# Nanobody mutants against a CHP02436-containing protein

The target is a CHP02436-containing protein from Gemmatimonadaceae.

Target sequence: MATGDFRDLIVWQRSQELLREVYRLNRQLPPEERYEMGSQLRRAAGSVSSNIAEGHSSAYRKVFLAQLSSAHASLKEVDNHLISAVTVGHLYPEDVADALALSDEVSRMLRVMRRKLGG

Starting nanobody, numbered sequentially: QVQLQESGGGLVQAGDSLRLSCAASGRLPSVIYFGWFRQAPGKEREFVAGIFIRPGATHYADFVKGRFTISRDNVKNTVYLQMNSLKPEDTAVYYCAALVTKRRSGRFRSQYYWGQGTQVTVSS

Co-folded model of the target and the binder:
């Protein structure tokens, strides 16, 4: 089994910080969007960390690589929702700045991890 | 720190075009977003246009109605505001702003840095 717990992965820890920011921003969305755009945003952010955790628990390098790619895709979905919220006037750029910075950190770590696994 | 210098303002007639430039320098990798804002005498500063550094997505205030375009040159670290079909109502000081994020005490904090502004005056 992989040595260490997925909870020790810095990338997983940063994805949890991103999830916390997403939930904070959800409370700032207009009421009608909290269960529409907000629900999609929360689901995408949760998928980032769950894909990392599931992939880390795999016995197979290629499965881990695939899960990290899925995590990256979910991360881009998060970026899209954050930018869309600004575009349509639901949030200001300063509201989403921290989440976008966290997303960029996670993206860089995912890229490094995938490279180390031969991806 | 990020430093911003606007240029390209001036006096023009209604219907004319003008291009504003914002030269950015300093610790640019921390910048997430650039915006143009304006302030007419006796009024509050208002948003005009903005651009996210990644992936280059743009957005505009409703009053722009397709007349203005924000763009960025990564090589020159310069942000532009192309203003077409100018109206007297567009008369204002135009400010460039950069939204910077830094990690402090384990958390990101974001803050705007502002240029000095450039005057745009549109006469009938």
């Amino acid at each position: 089994m992989a040595t260490g717990d997925f909870r020790d992965l810095i990338v997983w820890q940063r994805s949890q910080e991103l999830l916390r920011e997403v939930y904070r921003l959800n409370r700032q969305l207009p009421p009608e969007e909290r269960y529409e755009m907000g629900s999609q945003l929360r689901r995408a952010a949760g998928s980032v960390s769950s894909n990392i955790a599931e992939g880390h628990s795999s016995a197979y390098r290629k499965v881990f690589l695939a899960q990290l790619s899925s995590a990256h895709a979910s991360l881009k979905e998060v970026d899209n929702h954050l930018i869309s919220a600004v575009t349509v006037g639901h949030l200001y750029p300063e509201d989403v700045a921290d989440a976008l910075a966290l997303s960029d950190e996670v993206s860089r770590m995912l890229r490094v991890m995938r490279r180390k696994l031969g991806g | 720190q990020v430093q911003l210098q606007e240029s390209g303002g001036g006096l023009v007639q209604a219907g004319d075009s003008l291009r504003l430039s914002c030269a950015a320098s300093g610790r640019l990798p921390s910048v997430i977003y650039f915006g143009w804002f304006r302030q007419a005498p006796g009024k509050e500063r208002e948003f005009v246009a903005g651009i996210f550094i990644r992936p280059g997505a743009t957005h505009y205030a409703d009053f722009v109605k397709g007349r203005f375009t924000i763009s960025r040159d990564n090589v020159k670290n310069t942000v532009y505001l192309q203003m077409n079909s100018l109206k007297p109502e567009d008369t204002a000081v135009y400010y460039c702003a950069a939204l910077v994020t830094k990690r402090r005490s384990g958390r990101f904090r974001s803050q705007y840095y502002w240029g000095q502004g450039t005057q745009v005056t549109v006469s009938s």

All structures and binding effects described here come from computation, not measurement.

## Loops around target Pro93, Asp98 and Glu105

In silico, the affinity of the mutant combining tyrosine 33 to isoleucine and phenylalanine 52 to valine falls far below that of the starting design. Originally, Tyr33 in CDR1 rests on target Pro93, while Phe52 in CDR2 covers a hydrophobic patch of target Ile83, Val86, Pro93, Val96 and Leu100. The mutant cannot be placed reliably, perhaps because smaller side chains leave this patch underfilled.

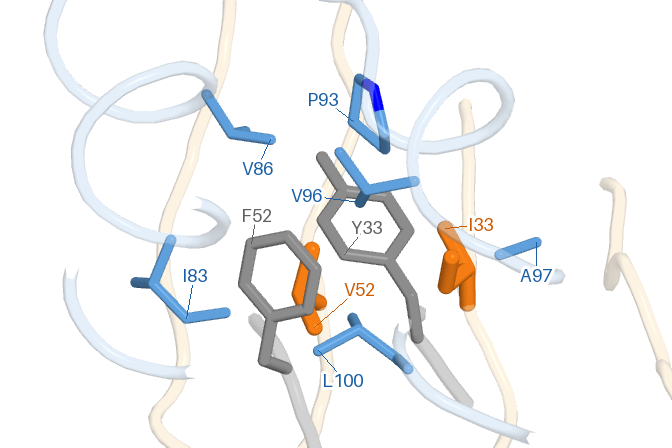
Tyrosine 33 to isoleucine and phenylalanine 52 to valine near target Ile83, Val86, Pro93 and Leu100, with old side chains gray, new ones orange and target residues blue. Only one of the repeated predictions is pictured each time, with dashes for its possible hydrogen bonds; some don't hold up in repeat predictions, and the text doesn't count them.

Serine 110 to glutamate, in CDR3, is predicted to make the binder less potent. Serine only grazes target Glu94, Ala97 and Asp98, whereas glutamate brings a negative charge close to Asp98. Repulsion probably outweighs a new hydrogen bond from binder Thr101 to that aspartate.

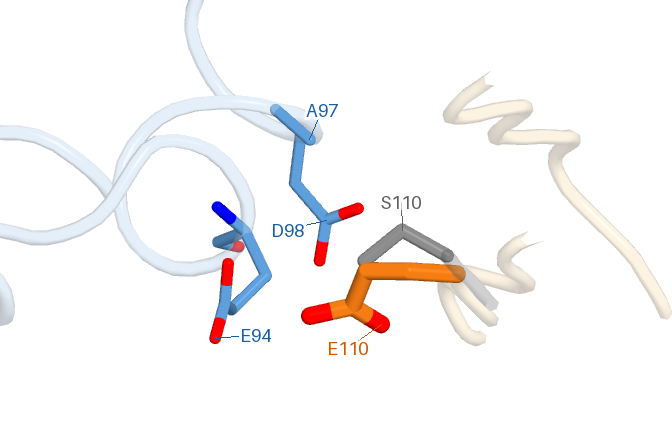
Serine 110 to glutamate beside target Glu94, Ala97 and Asp98.

When phenylalanine 108 to tyrosine and glutamine 111 to glutamate are introduced into CDR3, modelled binding is essentially unchanged. The ring stays against target Asp98, Ala101 and Leu102 and now hydrogen-bonds to Glu105, but binder Arg103 loses its salt bridge to that glutamate, so the effects may cancel. Neither residue at 111 steadily touches the target. The starting sequence remains the working design.

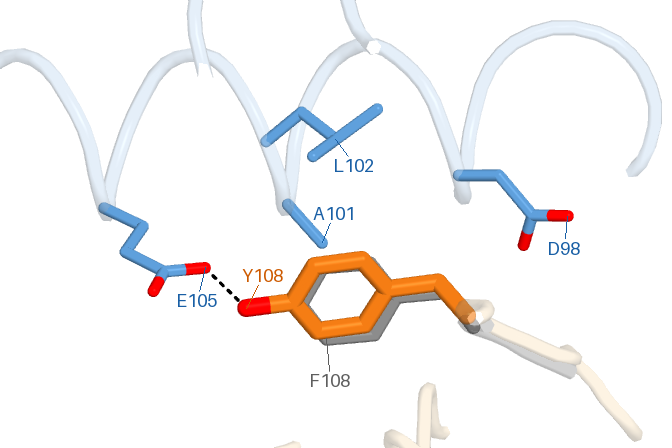
Phenylalanine 108 to tyrosine with target Asp98, Ala101, Leu102 and Glu105.

With tyrosine 33 to phenylalanine, threonine 101 to methionine and serine 110 to histidine, interaction is expected to be strongly disfavored. No dependable complex emerges. Thr101 in CDR3 normally sits against target Ala97 and Ala101, where methionine may be too long, but the mutations cannot be separated.

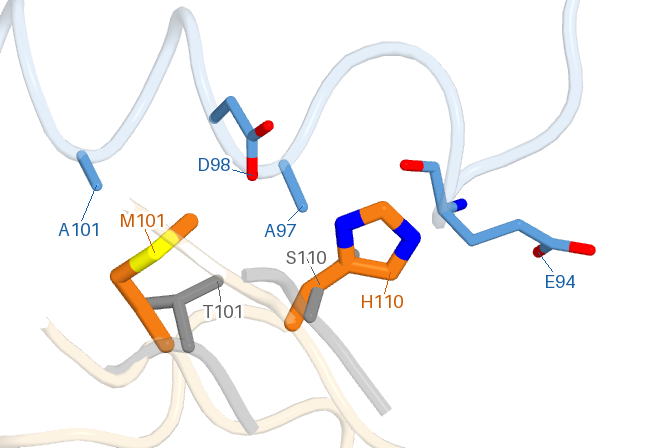
Threonine 101 to methionine and serine 110 to histidine near target Glu94, Ala97, Asp98 and Ala101.

## The target's Ile83 patch and Ala97–Glu105 stretch

Computed affinity improves with proline 55 to phenylalanine, glycine 56 to aspartate and phenylalanine 108 to tyrosine. In CDR2, Pro55 meets only target Ile83, whereas Phe55 also reaches Asp79 and Leu100. Asp56 makes no lasting contact, and Tyr108 repeats its earlier exchange at target Glu105. Wider coverage by Phe55 is a plausible cause, though it is not tested alone. All three mutations enter the working design.

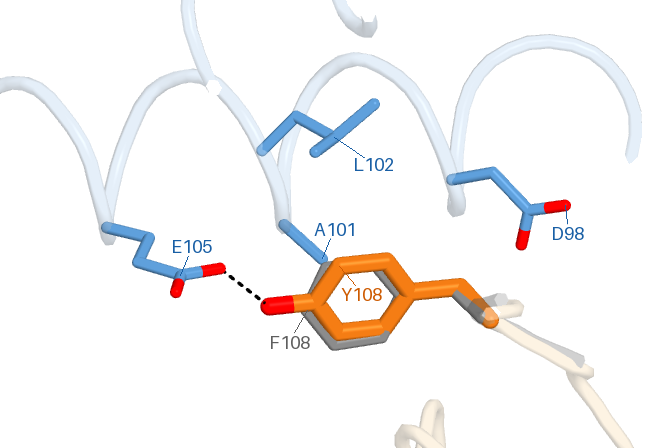
Phenylalanine 108 to tyrosine beside target Asp98, Ala101, Leu102 and Glu105.

Phenylalanine 52 to leucine, tyrosine 108 to valine and tyrosine 112 to arginine together lower predicted potency. Leu52 retains only Leu100 of the target's hydrophobic patch, and Val108 loses target Ala101 and Glu105. In CDR3, Arg112 replaces a hydrogen bond to target Glu94 with a salt bridge, which apparently cannot offset the lost packing.

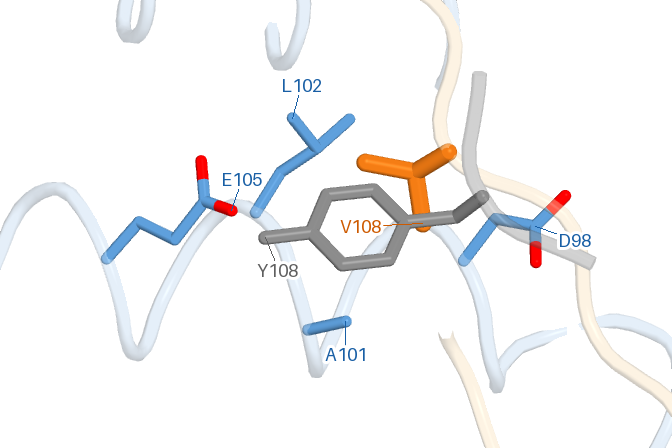
Tyrosine 108 to valine with target Asp98, Ala101, Leu102 and Glu105.

When threonine 101 to serine is introduced, modelled binding improves. Threonine only brushes the target in the working design, while serine settles against Ala97 and hydrogen-bonds to Asp98. Binder Ile32 gains contact with target Leu100 and Ala101, and binder Leu99 with Ala97, suggesting that removing a methyl group lets the loops sit closer. Ser101 is kept.

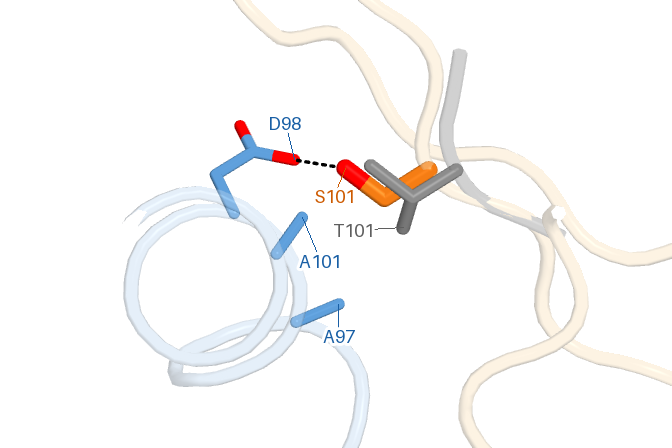
Threonine 101 to serine beside target Ala97, Asp98 and Ala101.

Under proline 29 to aspartate, interaction is expected to be about the same. This CDR1 position has no stable target contact before or after, and the mutation is not retained.

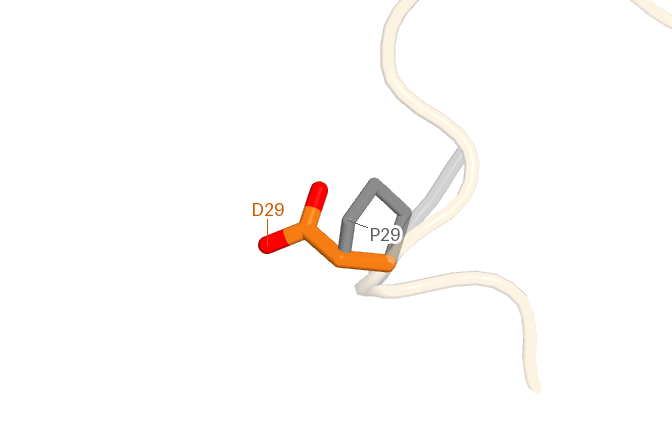
Proline 29 to aspartate, with no target residue near enough to draw.

In silico, the affinity of the tyrosine 108 to tryptophan mutant declines relative to the working design. Tryptophan still lies against target Asp98, Ala101 and Leu102 but loses Glu105. Phenylalanine and tyrosine both reach that residue, so their ring shape may fit better.

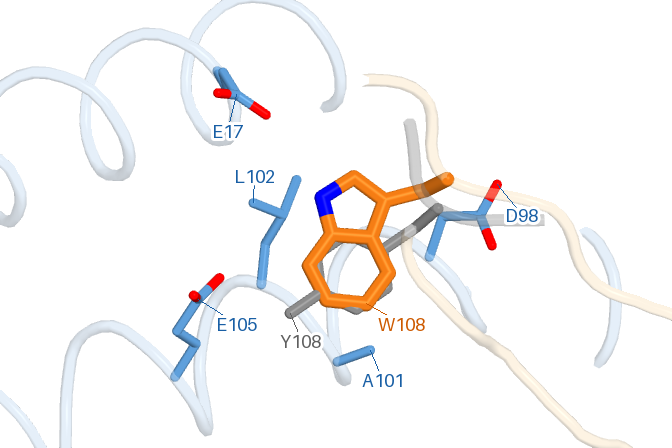
Tyrosine 108 to tryptophan among target Glu17, Asp98, Ala101, Leu102 and Glu105.

## CDR1 and CDR2 around target Leu100

Phenylalanine 52 to lysine is predicted to make the binder far less potent. No credible binding arrangement is found. The likely reason is that a charge replaces the ring on the target's hydrophobic patch, where it would be costly to bury.

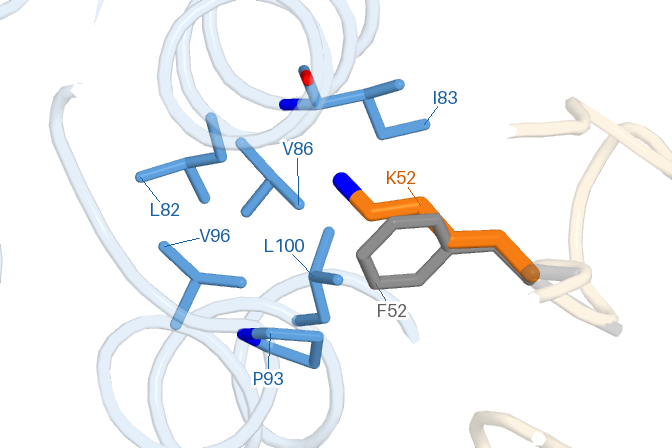
Phenylalanine 52 to lysine, overlaid on the earlier design's pose, near target Ile83, Val86, Pro93, Val96 and Leu100.

Introducing isoleucine 32 to valine, lysine 102 to glutamate and serine 105 to glycine leaves computed binding essentially unchanged. Val32 in CDR1 keeps target Ala97 and Leu100 but loses Ala101, and the two CDR3 positions form no steady contacts either way. The working design stands.

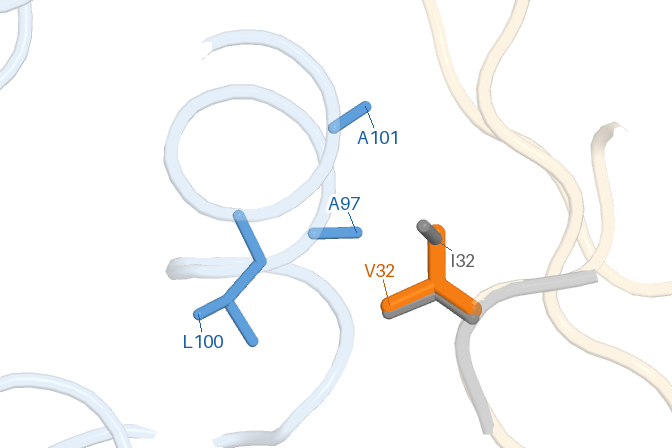
Isoleucine 32 to valine beside target Ala97, Leu100 and Ala101.

With phenylalanine 52 to tryptophan and leucine 99 to phenylalanine, interaction is expected to be strongly disfavored. Trp52 covers most of the patch but misses target Ile83. Phe99 in CDR3 keeps target Glu94 and Ala97 but loses Pro93, and binder Ile32, His59 and Ser101 also shed contacts. Two enlarged side chains near target Pro93 may crowd the interface.

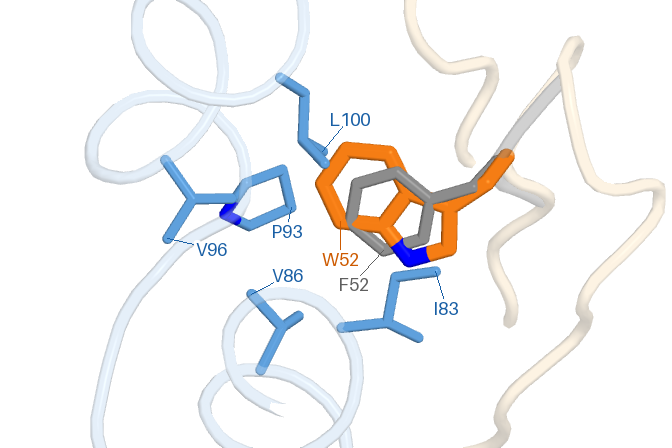
Phenylalanine 52 to tryptophan with target Ile83, Val86, Pro93, Val96 and Leu100.

Computed affinity drops steeply with isoleucine 32 to tryptophan, arginine 54 to lysine and serine 101 to aspartate. Arg54 in CDR2 forms salt bridges with target Asp79 and Asp104 and a hydrogen bond to the Leu100 backbone; lysine keeps only Asp104. Asp101 loses the bond to target Asp98, which it may repel, and Trp32 trades target Ala101 for Pro93. Any of these could contribute.

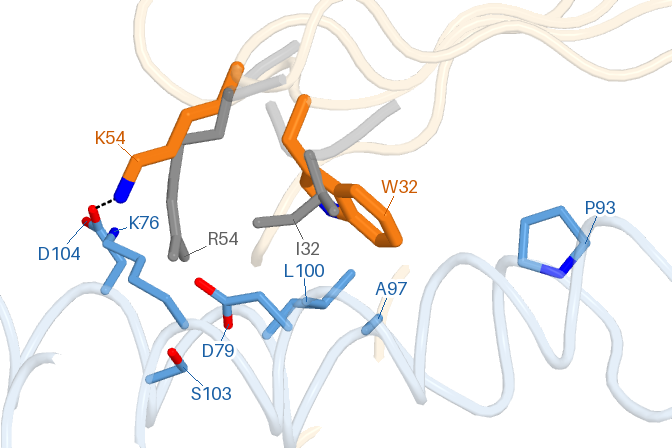
Arginine 54 to lysine and isoleucine 32 to tryptophan near target Asp79, Pro93, Ala97, Leu100 and Asp104.

Isoleucine 32 to valine, aspartate 56 to glycine and alanine 57 to isoleucine leave predicted potency about equal. Val32 again loses target Ala101, Ile57 makes fuller contact with target Ile83, and position 56 still does not engage the target. Asp56 therefore seems dispensable, but the working design stays as it is.

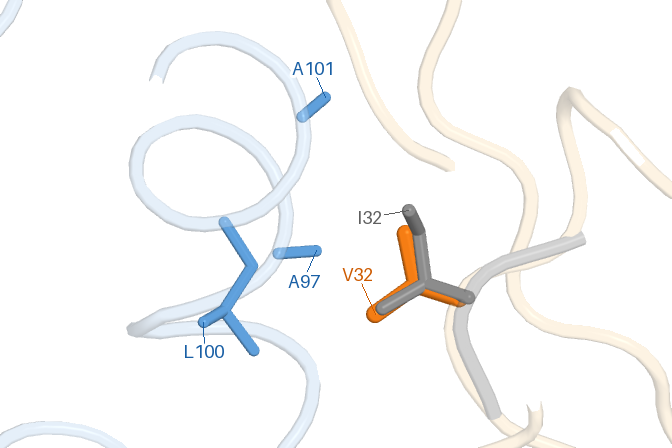
Isoleucine 32 to valine near target Ala97, Leu100 and Ala101.

## CDR3 and CDR2 along target Pro93–Glu105

When serine 101 to methionine and serine 110 to tyrosine are introduced, modelled binding is greatly weakened. Tyr110 lies against target Ala97 and Asp98 and hydrogen-bonds to the latter. Met101, however, loses serine's contacts with both, and binder Ile32 and Leu99 lose the contacts that arrived with Ser101. This suggests that methionine holds the loops away.

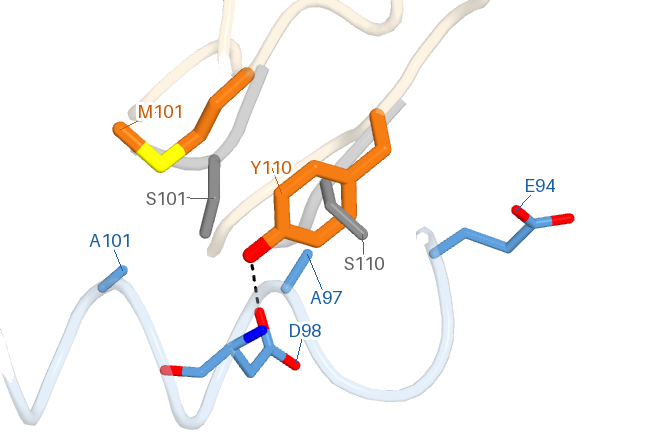
Serine 110 to tyrosine and serine 101 to methionine beside target Glu94, Ala97, Asp98 and Ala101.

With phenylalanine 52 to tryptophan and serine 110 to tryptophan, interaction is expected to be favored. Trp52 now spans the whole patch, including target Ile83. Trp110 lies across target Glu94, Ala97 and Asp98, which serine only skimmed, and adds a backbone hydrogen bond to Asp98. Neither mutation is isolated, but the earlier drop with Trp52 may have depended on Phe99. Both tryptophans join the working design.

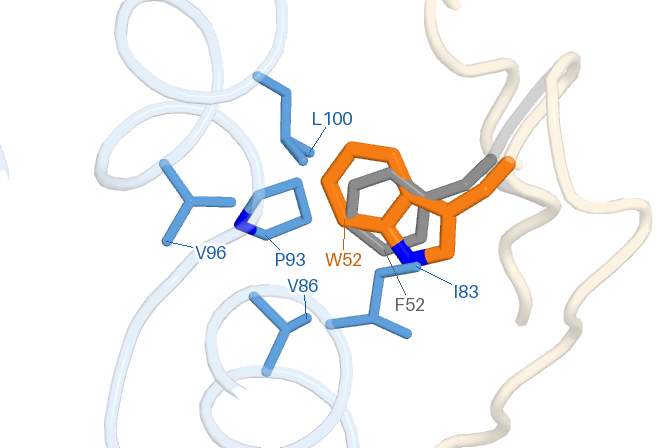
Phenylalanine 52 to tryptophan among target Ile83, Val86, Pro93, Val96 and Leu100.

In silico, affinity declines for the tyrosine 108 to isoleucine mutant. Isoleucine retains target Asp98, Ala101 and Leu102 but not Glu105. Binder Arg103 recovers its salt bridge to that glutamate, yet this seems not to compensate for the missing ring.

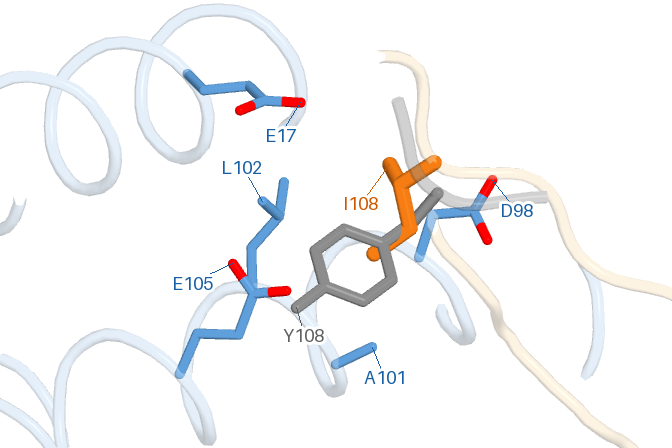
Tyrosine 108 to isoleucine among target Glu17, Asp98, Ala101, Leu102 and Glu105.

Histidine 59 to isoleucine and leucine 99 to lysine are predicted to make the binder much less potent. The complex cannot be modelled with confidence. His59 in CDR2 only skirts target Val86, Thr87 and Pro93, whereas Leu99 sits firmly against Pro93, Glu94 and Ala97. Burying a lysine there is the likelier cause, although untested alone.

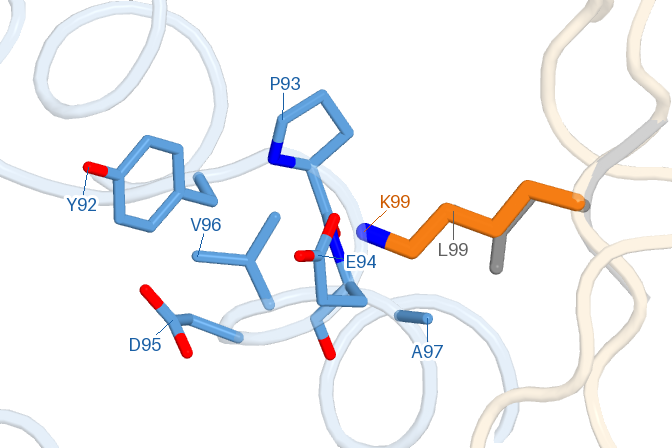
Leucine 99 to lysine, overlaid on the earlier design's pose, near target Pro93, Glu94, Val96 and Ala97.

## The interface as a whole

The best design carries Trp52, Phe55, Asp56, Ser101, Tyr108 and Trp110. Its interface is modelled confidently, and it is predicted to bind far better than the starting nanobody.

Final sequence: QVQLQESGGGLVQAGDSLRLSCAASGRLPSVIYFGWFRQAPGKEREFVAGIWIRFDATHYADFVKGRFTISRDNVKNTVYLQMNSLKPEDTAVYYCAALVSKRRSGRYRWQYYWGQGTQVTVSS

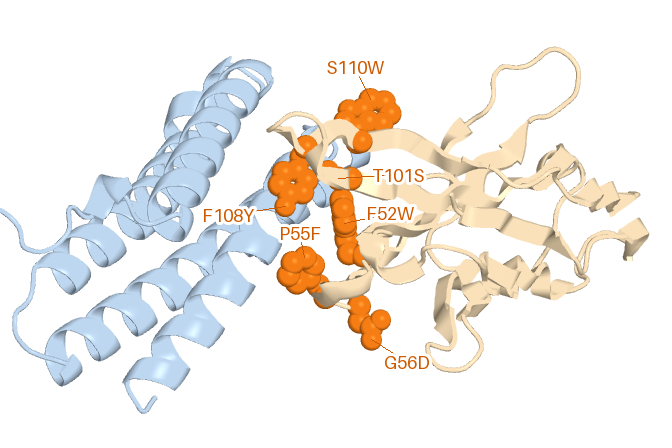
The final complex, with the target pale blue, the binder pale orange and side chains that differ from the start as orange spheres.

The predictions favor broad aromatic coverage of the target's helical surface: phenylalanine or tryptophan at binder position 52 on the hydrophobic patch, Phe55 beside it, and Trp110 over target Glu94, Ala97 and Asp98. Position 108 suits tyrosine or phenylalanine, which reach target Glu105, and position 101 suits a small serine that bonds to target Asp98. The best design also retains Tyr33 and Leu99 against target Pro93, and pairs Arg54 with target Asp79 and Asp104, Arg103 with Glu17, and Tyr112 with Glu94.

The clearest things to avoid are lysine at binder position 52, glutamate at 110, and tryptophan or isoleucine at 108. On the evidence of combined mutations only, the predictions also disfavor smaller aliphatic residues at 52, phenylalanine or lysine at 99, and methionine or aspartate at 101.